# Side-chain swaps in a minibinder against an ADF-H domain protein

The target is an ADF-H domain-containing protein from leotiomyceta: MSSESRLYTFSQETKDHLRKFRLGTSRSNDPQAVIYFIDKNTLEIKQDEDQTVYKDLQDIAEELPDHSPRFVLLSYPLTLPSGRLSVPYVLLYYLPVTCNAELRMLYAGAKELMRNTAEVGKVLEIDSADDLEELPKKLGAE

The starting minibinder has 65 residues: VELDEQDHILIQGMYEIGEVAREESRKLSSGEEKLEIFELMMFYVRRYAVALAARLTAKARAEAQ

The site combines a helical stretch of the target, from Ala101 to Asn116, with its N-terminal loop and nearby Leu43. Binder helix 1 lies along the helical stretch, while helix 2 also reaches the loop.

All structures and binding changes here come from computation, not experiment. Each design modifies the best one so far, called the template.

## V50T/A54K

On binder helix 2, Val50 grazes target Met1 and Ala54 rests against it. The prediction flags V50T/A54K as a possible no-op for affinity. Thr50 has no lasting contact and Lys54 only brushes target Glu4, suggesting that the Met1 contacts matter little.

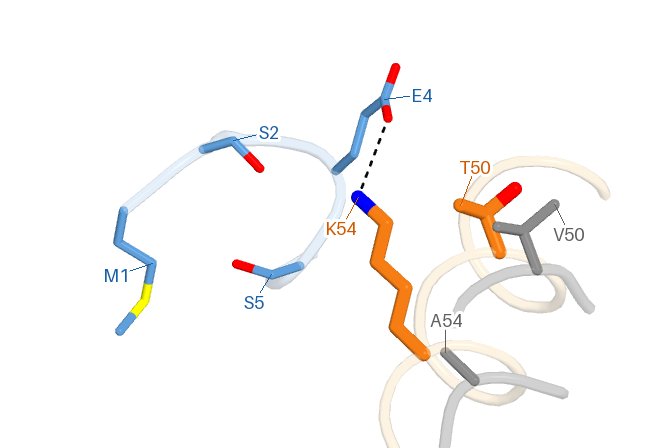
V50T/A54K near target Met1 and Glu4, with old side chains gray, new ones orange and target residues blue. Throughout, dashed lines are the polar contacts of just the one model drawn; the description keeps to bonds found in a majority of the models.

## G13I

Gly13, on binder helix 1, sits just within reach of target Gly109. G13I is likely a major setback. Ile13 presses against Gly109, but binder Glu5 and Ile9 lose their hold on target Asn116, and Ile9 also leaves target Leu113. The added bulk probably wedges the helices apart.

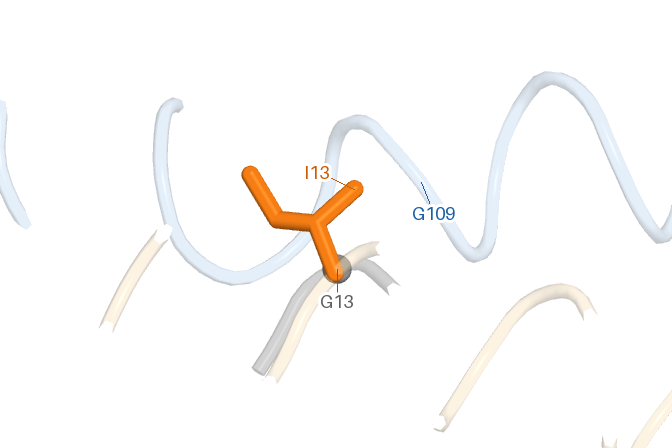
G13I opposite target Gly109.

## V20L

Farther along helix 1, binder Val20 nestles against target Arg104 and Met105. The way I see it, V20L is a large predicted loss for binding. The complex cannot be modelled reliably, so contacts offer no explanation, though leucine may simply be too long.

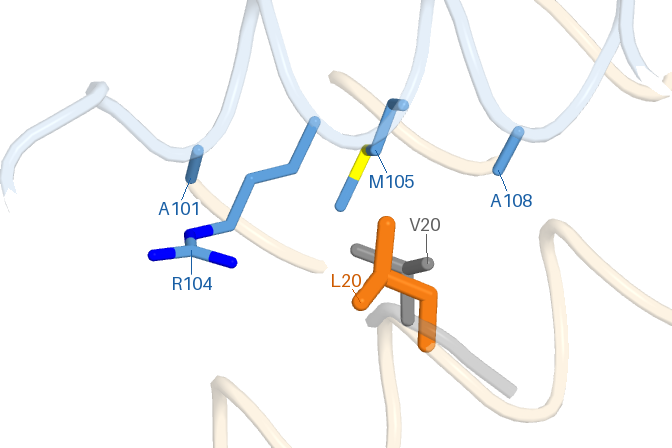
V20L beside target Arg104 and Met105.

## Y44H/A54E

On helix 2, binder Tyr44 hydrogen-bonds to target Glu102, and Ala54 touches target Met1. As far as predicted binding goes, Y44H/A54E is beneficial, and it becomes the template. His44 settles against target Met105, binder Leu40 picks up target Ala101, and Glu54 has no consistent partner. The smaller ring may fit better, but neither swap is tested alone.

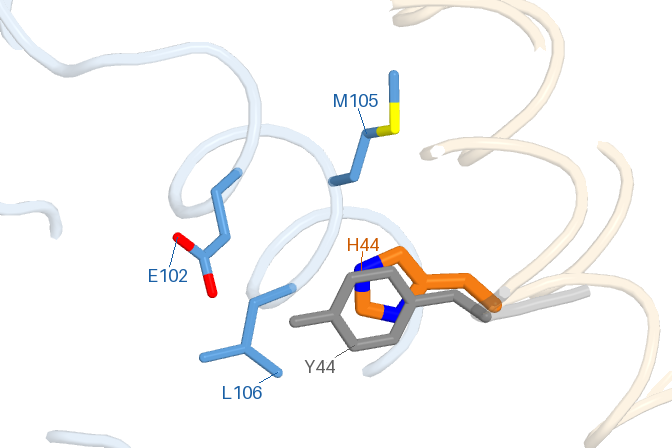
Y44H with target Glu102, Met105 and Leu106.

## E16R/L40A

Binder Glu16 touches target Ala108 and forms a salt bridge with Lys111, while binder Leu40 covers target Ala101, Glu102 and Met105. E16R/L40A is flagged for a possible loss of predicted affinity. Arg16 puts a positive charge beside Lys111, and Ala40 reaches only Met105. Repulsion, lost packing or both could outweigh the hydrogen bonds gained elsewhere.

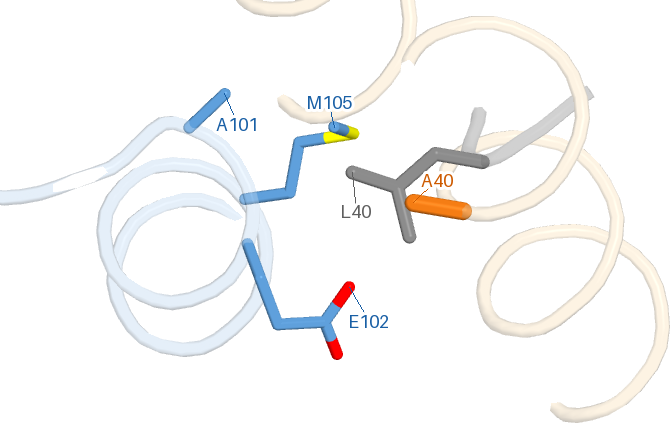
L40A facing target Ala101, Glu102 and Met105.

## E16I/H44F

The template's Glu16 pairs with target Lys111, and its His44 leans on target Met105. E16I/H44F is likely a setback. Phe44 adds target Leu106, but Ile16 cannot form the salt bridge, and binder Gln12, Ile17 and Leu40 lose some packing. The missing charge pair is a plausible cause, although the ring swap may contribute.

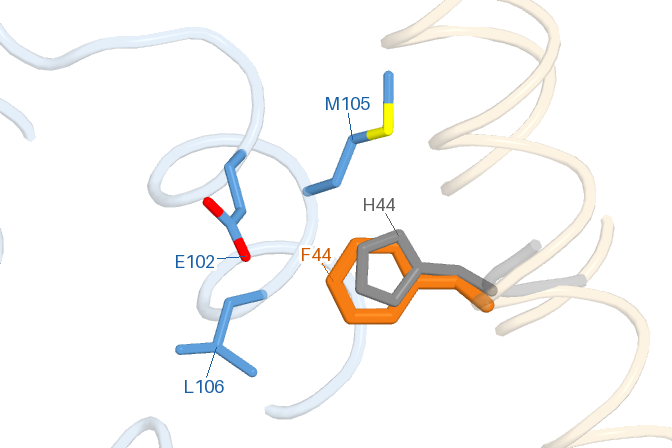
H44F beside target Met105 and Leu106.

## M41H

Met41, on binder helix 2, lies against target Met105. I read M41H as a non-event for predicted binding. His41 hardly reaches Met105, so this contact seems dispensable, perhaps because several other binder residues cover that methionine.

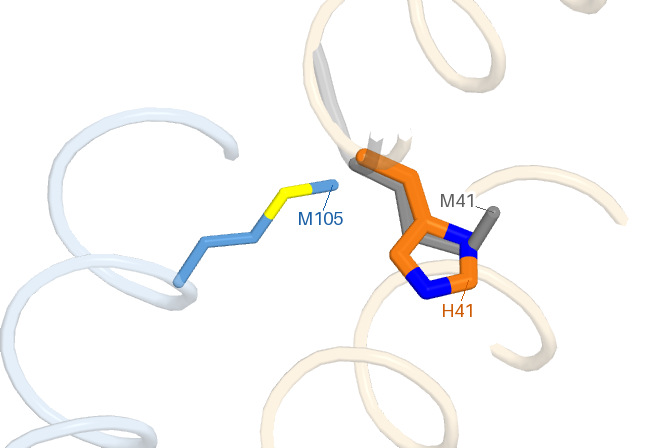
M41H next to target Met105.

## E16R/R47Q

Binder Glu16 bridges to target Lys111, while Arg47 on helix 2 skims target Leu7 and Leu43. For binding the target, E16R/R47Q is predicted to be strongly detrimental. Arg16 now lies against the like-charged Lys111, and Gln47 against Leu7. Repulsion is again a suspect, but its effect cannot be separated from that of removing Arg47.

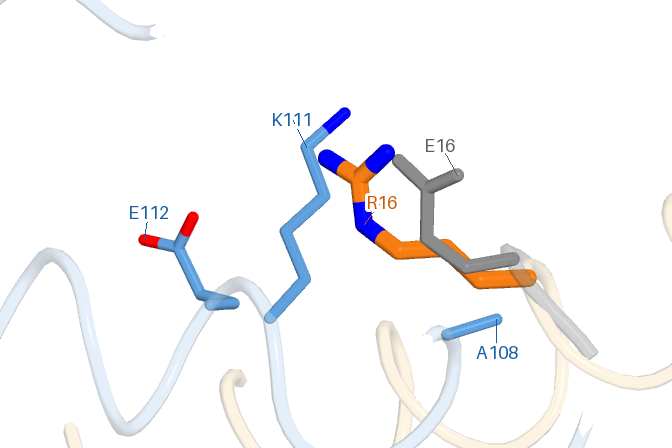
E16R among target Ala108, Lys111 and Glu112.

## Y48H

Binder Tyr48 sits where the target's loop meets its helix, touching Leu7, Tyr8 and Gly109 and hydrogen-bonding to Tyr8 and the Gly109 backbone. The prediction flags Y48H as a possible large affinity gain, making this the new template.

His48 keeps that packing and the backbone bond, but drops the bond to Tyr8. Binder His44 and Arg47 now rest against target Leu106 and Leu43, respectively, so the compact ring may let helix 2 seat more snugly.

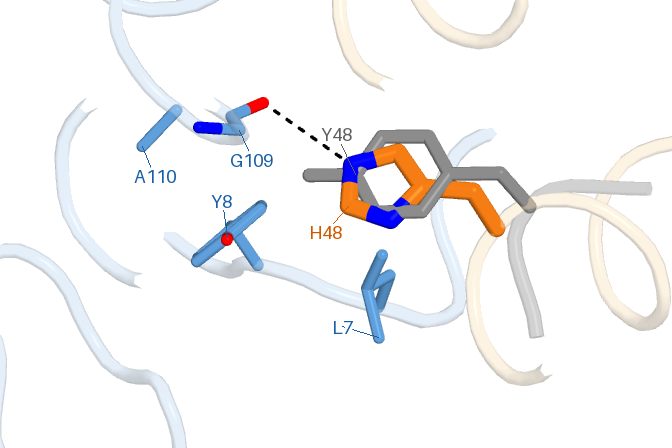
Y48H with target Leu7, Tyr8 and Gly109.

## A51V

One turn along, binder Ala51 makes no lasting contact with the target. A51V is likely an improvement, and it joins the template. Val51 reaches target Ser5, Arg6 and Leu7. Binder Gln6 also meets target Arg6, and binder Arg55 touches target Ser3 and hydrogen-bonds to the Ser5 backbone. Valine's extra methyl groups probably fill a gap and steady the loop.

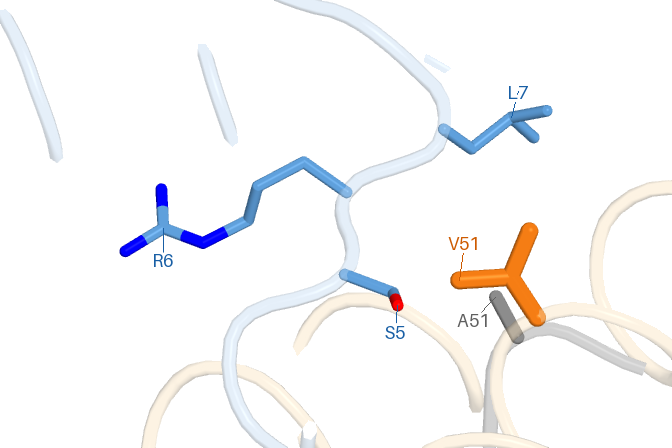
A51V alongside target Ser5, Arg6 and Leu7.

## I37L

Ile37, early in binder helix 2, brushes target Ala101 and Met105. As I see it, I37L leaves predicted binding about where it was. Leu37 makes firmer contact with Met105, which is apparently covered well enough already.

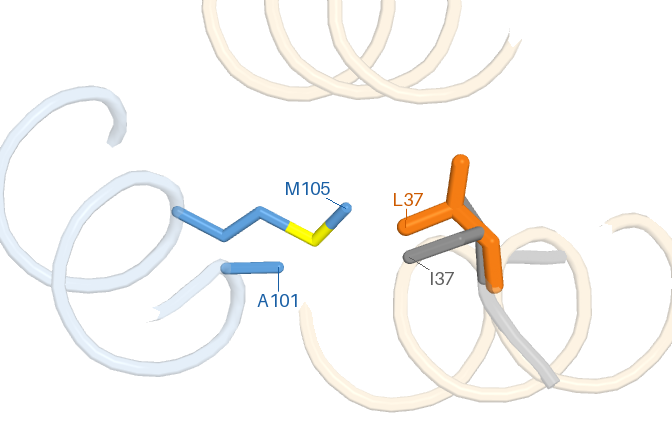
I37L near target Ala101 and Met105.

## V20E/V51Y

Binder Val20 contacts target Arg104 and Met105, and binder Val51 contacts target Ser5 through Leu7. As far as modelled binding goes, V20E/V51Y is detrimental. Glu20 gains a salt bridge to Arg104, but Tyr51 retains only Arg6, and binder Gln6 and Arg55 lose contacts with the loop. Tyrosine may crowd the loop, or glutamate may be costly to bury.

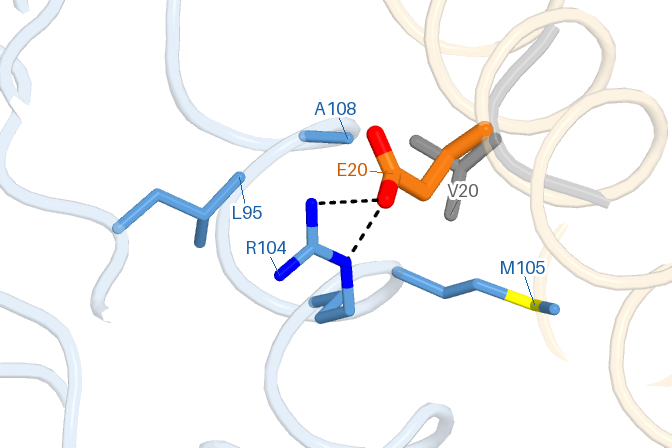
V20E beside target Arg104 and Met105.

## V20Y/R47F

Binder Val20 sits on target Arg104 and Met105, while binder Arg47 spans target Leu7 and Leu43. The flag on V20Y/R47F is a possible steep drop in computed affinity. Tyr20 loses Met105 and Phe47 loses Leu43. Rigid rings may fit both spots poorly, though each swap's share is unknown.

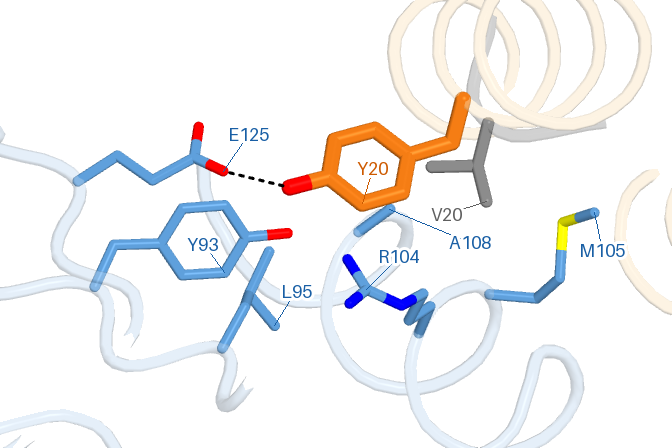
V20Y among target Tyr93, Leu95, Arg104 and Met105.

## Y15R

Tyr15, on binder helix 1, has no regular partner on the target. Y15R is likely a wash. Arg15 finds none either, presumably because the position lies outside the interface.

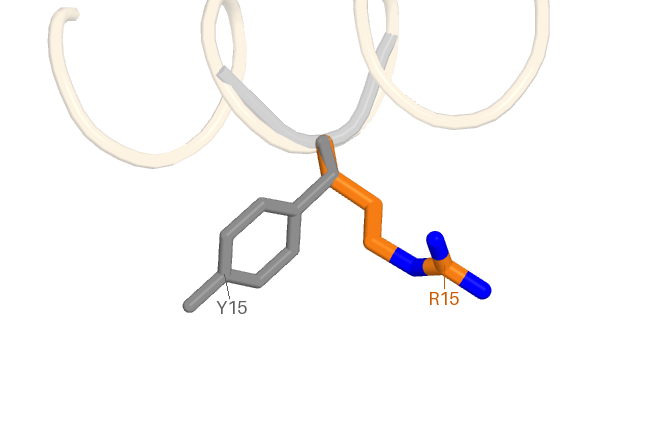
Y15R, with no target residue close enough to draw.

## Q6M/V51A

Binder Gln6 hydrogen-bonds to target Arg6, and binder Val51 lies against the same loop. To my eye, Q6M/V51A is a predicted loss for binding. Met6 finds target Glu4, Ser5 and Leu113, but Ala51 falls out of contact and binder Arg55 loses interactions with target Ser3 and Ser5. Undoing A51V probably explains some of this, leaving methionine's own effect unclear.

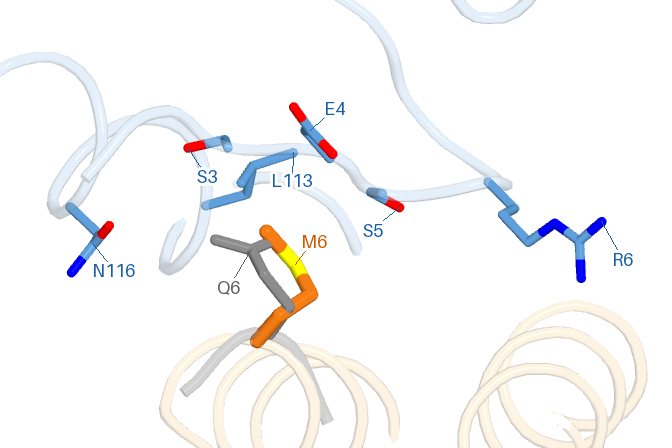
Q6M near target Glu4, Ser5, Arg6 and Leu113.

## E54Q

In the current template, binder Glu54 rests on target Met1. Where binding is concerned, E54Q is expected to be neutral. Gln54 merely grazes target Ser2 and Ser5, which suggests that neither the charge nor the Met1 contact is important.

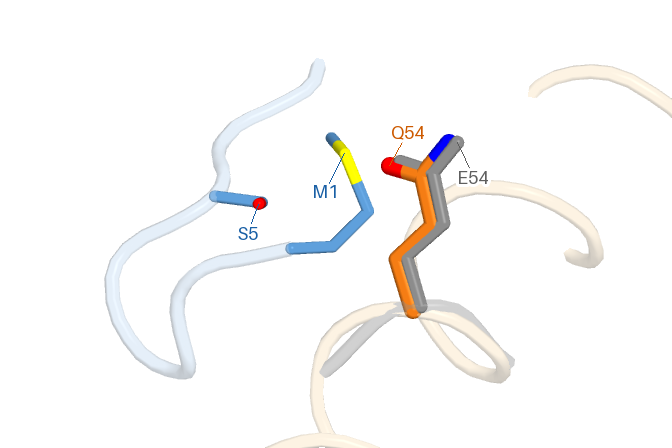
E54Q with target Met1 and Ser5.

## R47Y

Binder Arg47 stretches across target Leu7 and Leu43. R47Y is likely a step backward. Tyr47 holds only Leu7, as glutamine and phenylalanine do here. Arginine's long, flexible chain seems better able to reach both leucines.

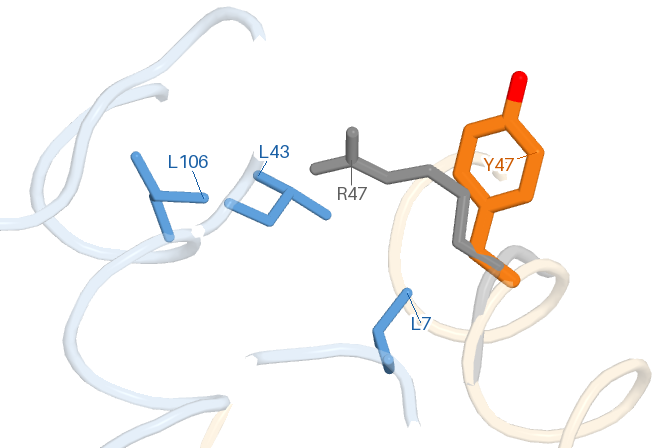
R47Y near target Leu7, Leu43 and Leu106.

## Y44H/Y48H/A51V/A54E

The best design overall carries these four swaps: VELDEQDHILIQGMYEIGEVAREESRKLSSGEEKLEIFELMMFHVRRHAVVLAERLTAKARAEAQ

It is predicted to bind far better than the starting design, and its interface is modelled with confidence.

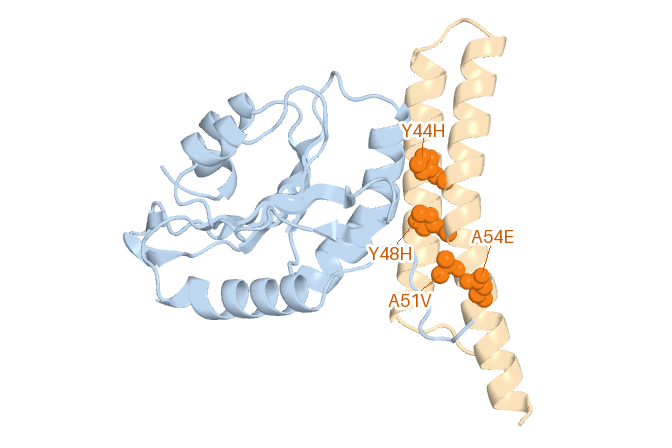
The whole complex, with the target pale blue, the binder pale orange and the Y44H/Y48H/A51V/A54E side chains as orange spheres.

## What this target wants from a binder

On binder helix 2, the predictions favor compact side chains that fit closely. The clearest cases are His48, between target Leu7, Tyr8 and Gly109, and Val51, against the target's N-terminal loop. Binder Arg47 supplies the reach to span target Leu7 and Leu43. Binder His44 and hydrophobic Leu40 appear to suit the patch around target Met105, though that evidence comes from paired swaps.

On binder helix 1, they favor tiny Gly13 opposite target Gly109 and small, hydrophobic Val20 against target Arg104 and Met105. An acidic residue at binder position 16, facing target Lys111, also looks useful, again judging from paired swaps.

The changes to avoid are bulk at binder positions 13 and 20, an aromatic ring at 47, and probably a positive charge at 16 or a large ring at 51. Binder positions 15, 37, 41, 50 and 54 tolerate the alternatives tried, with little predicted effect on binding.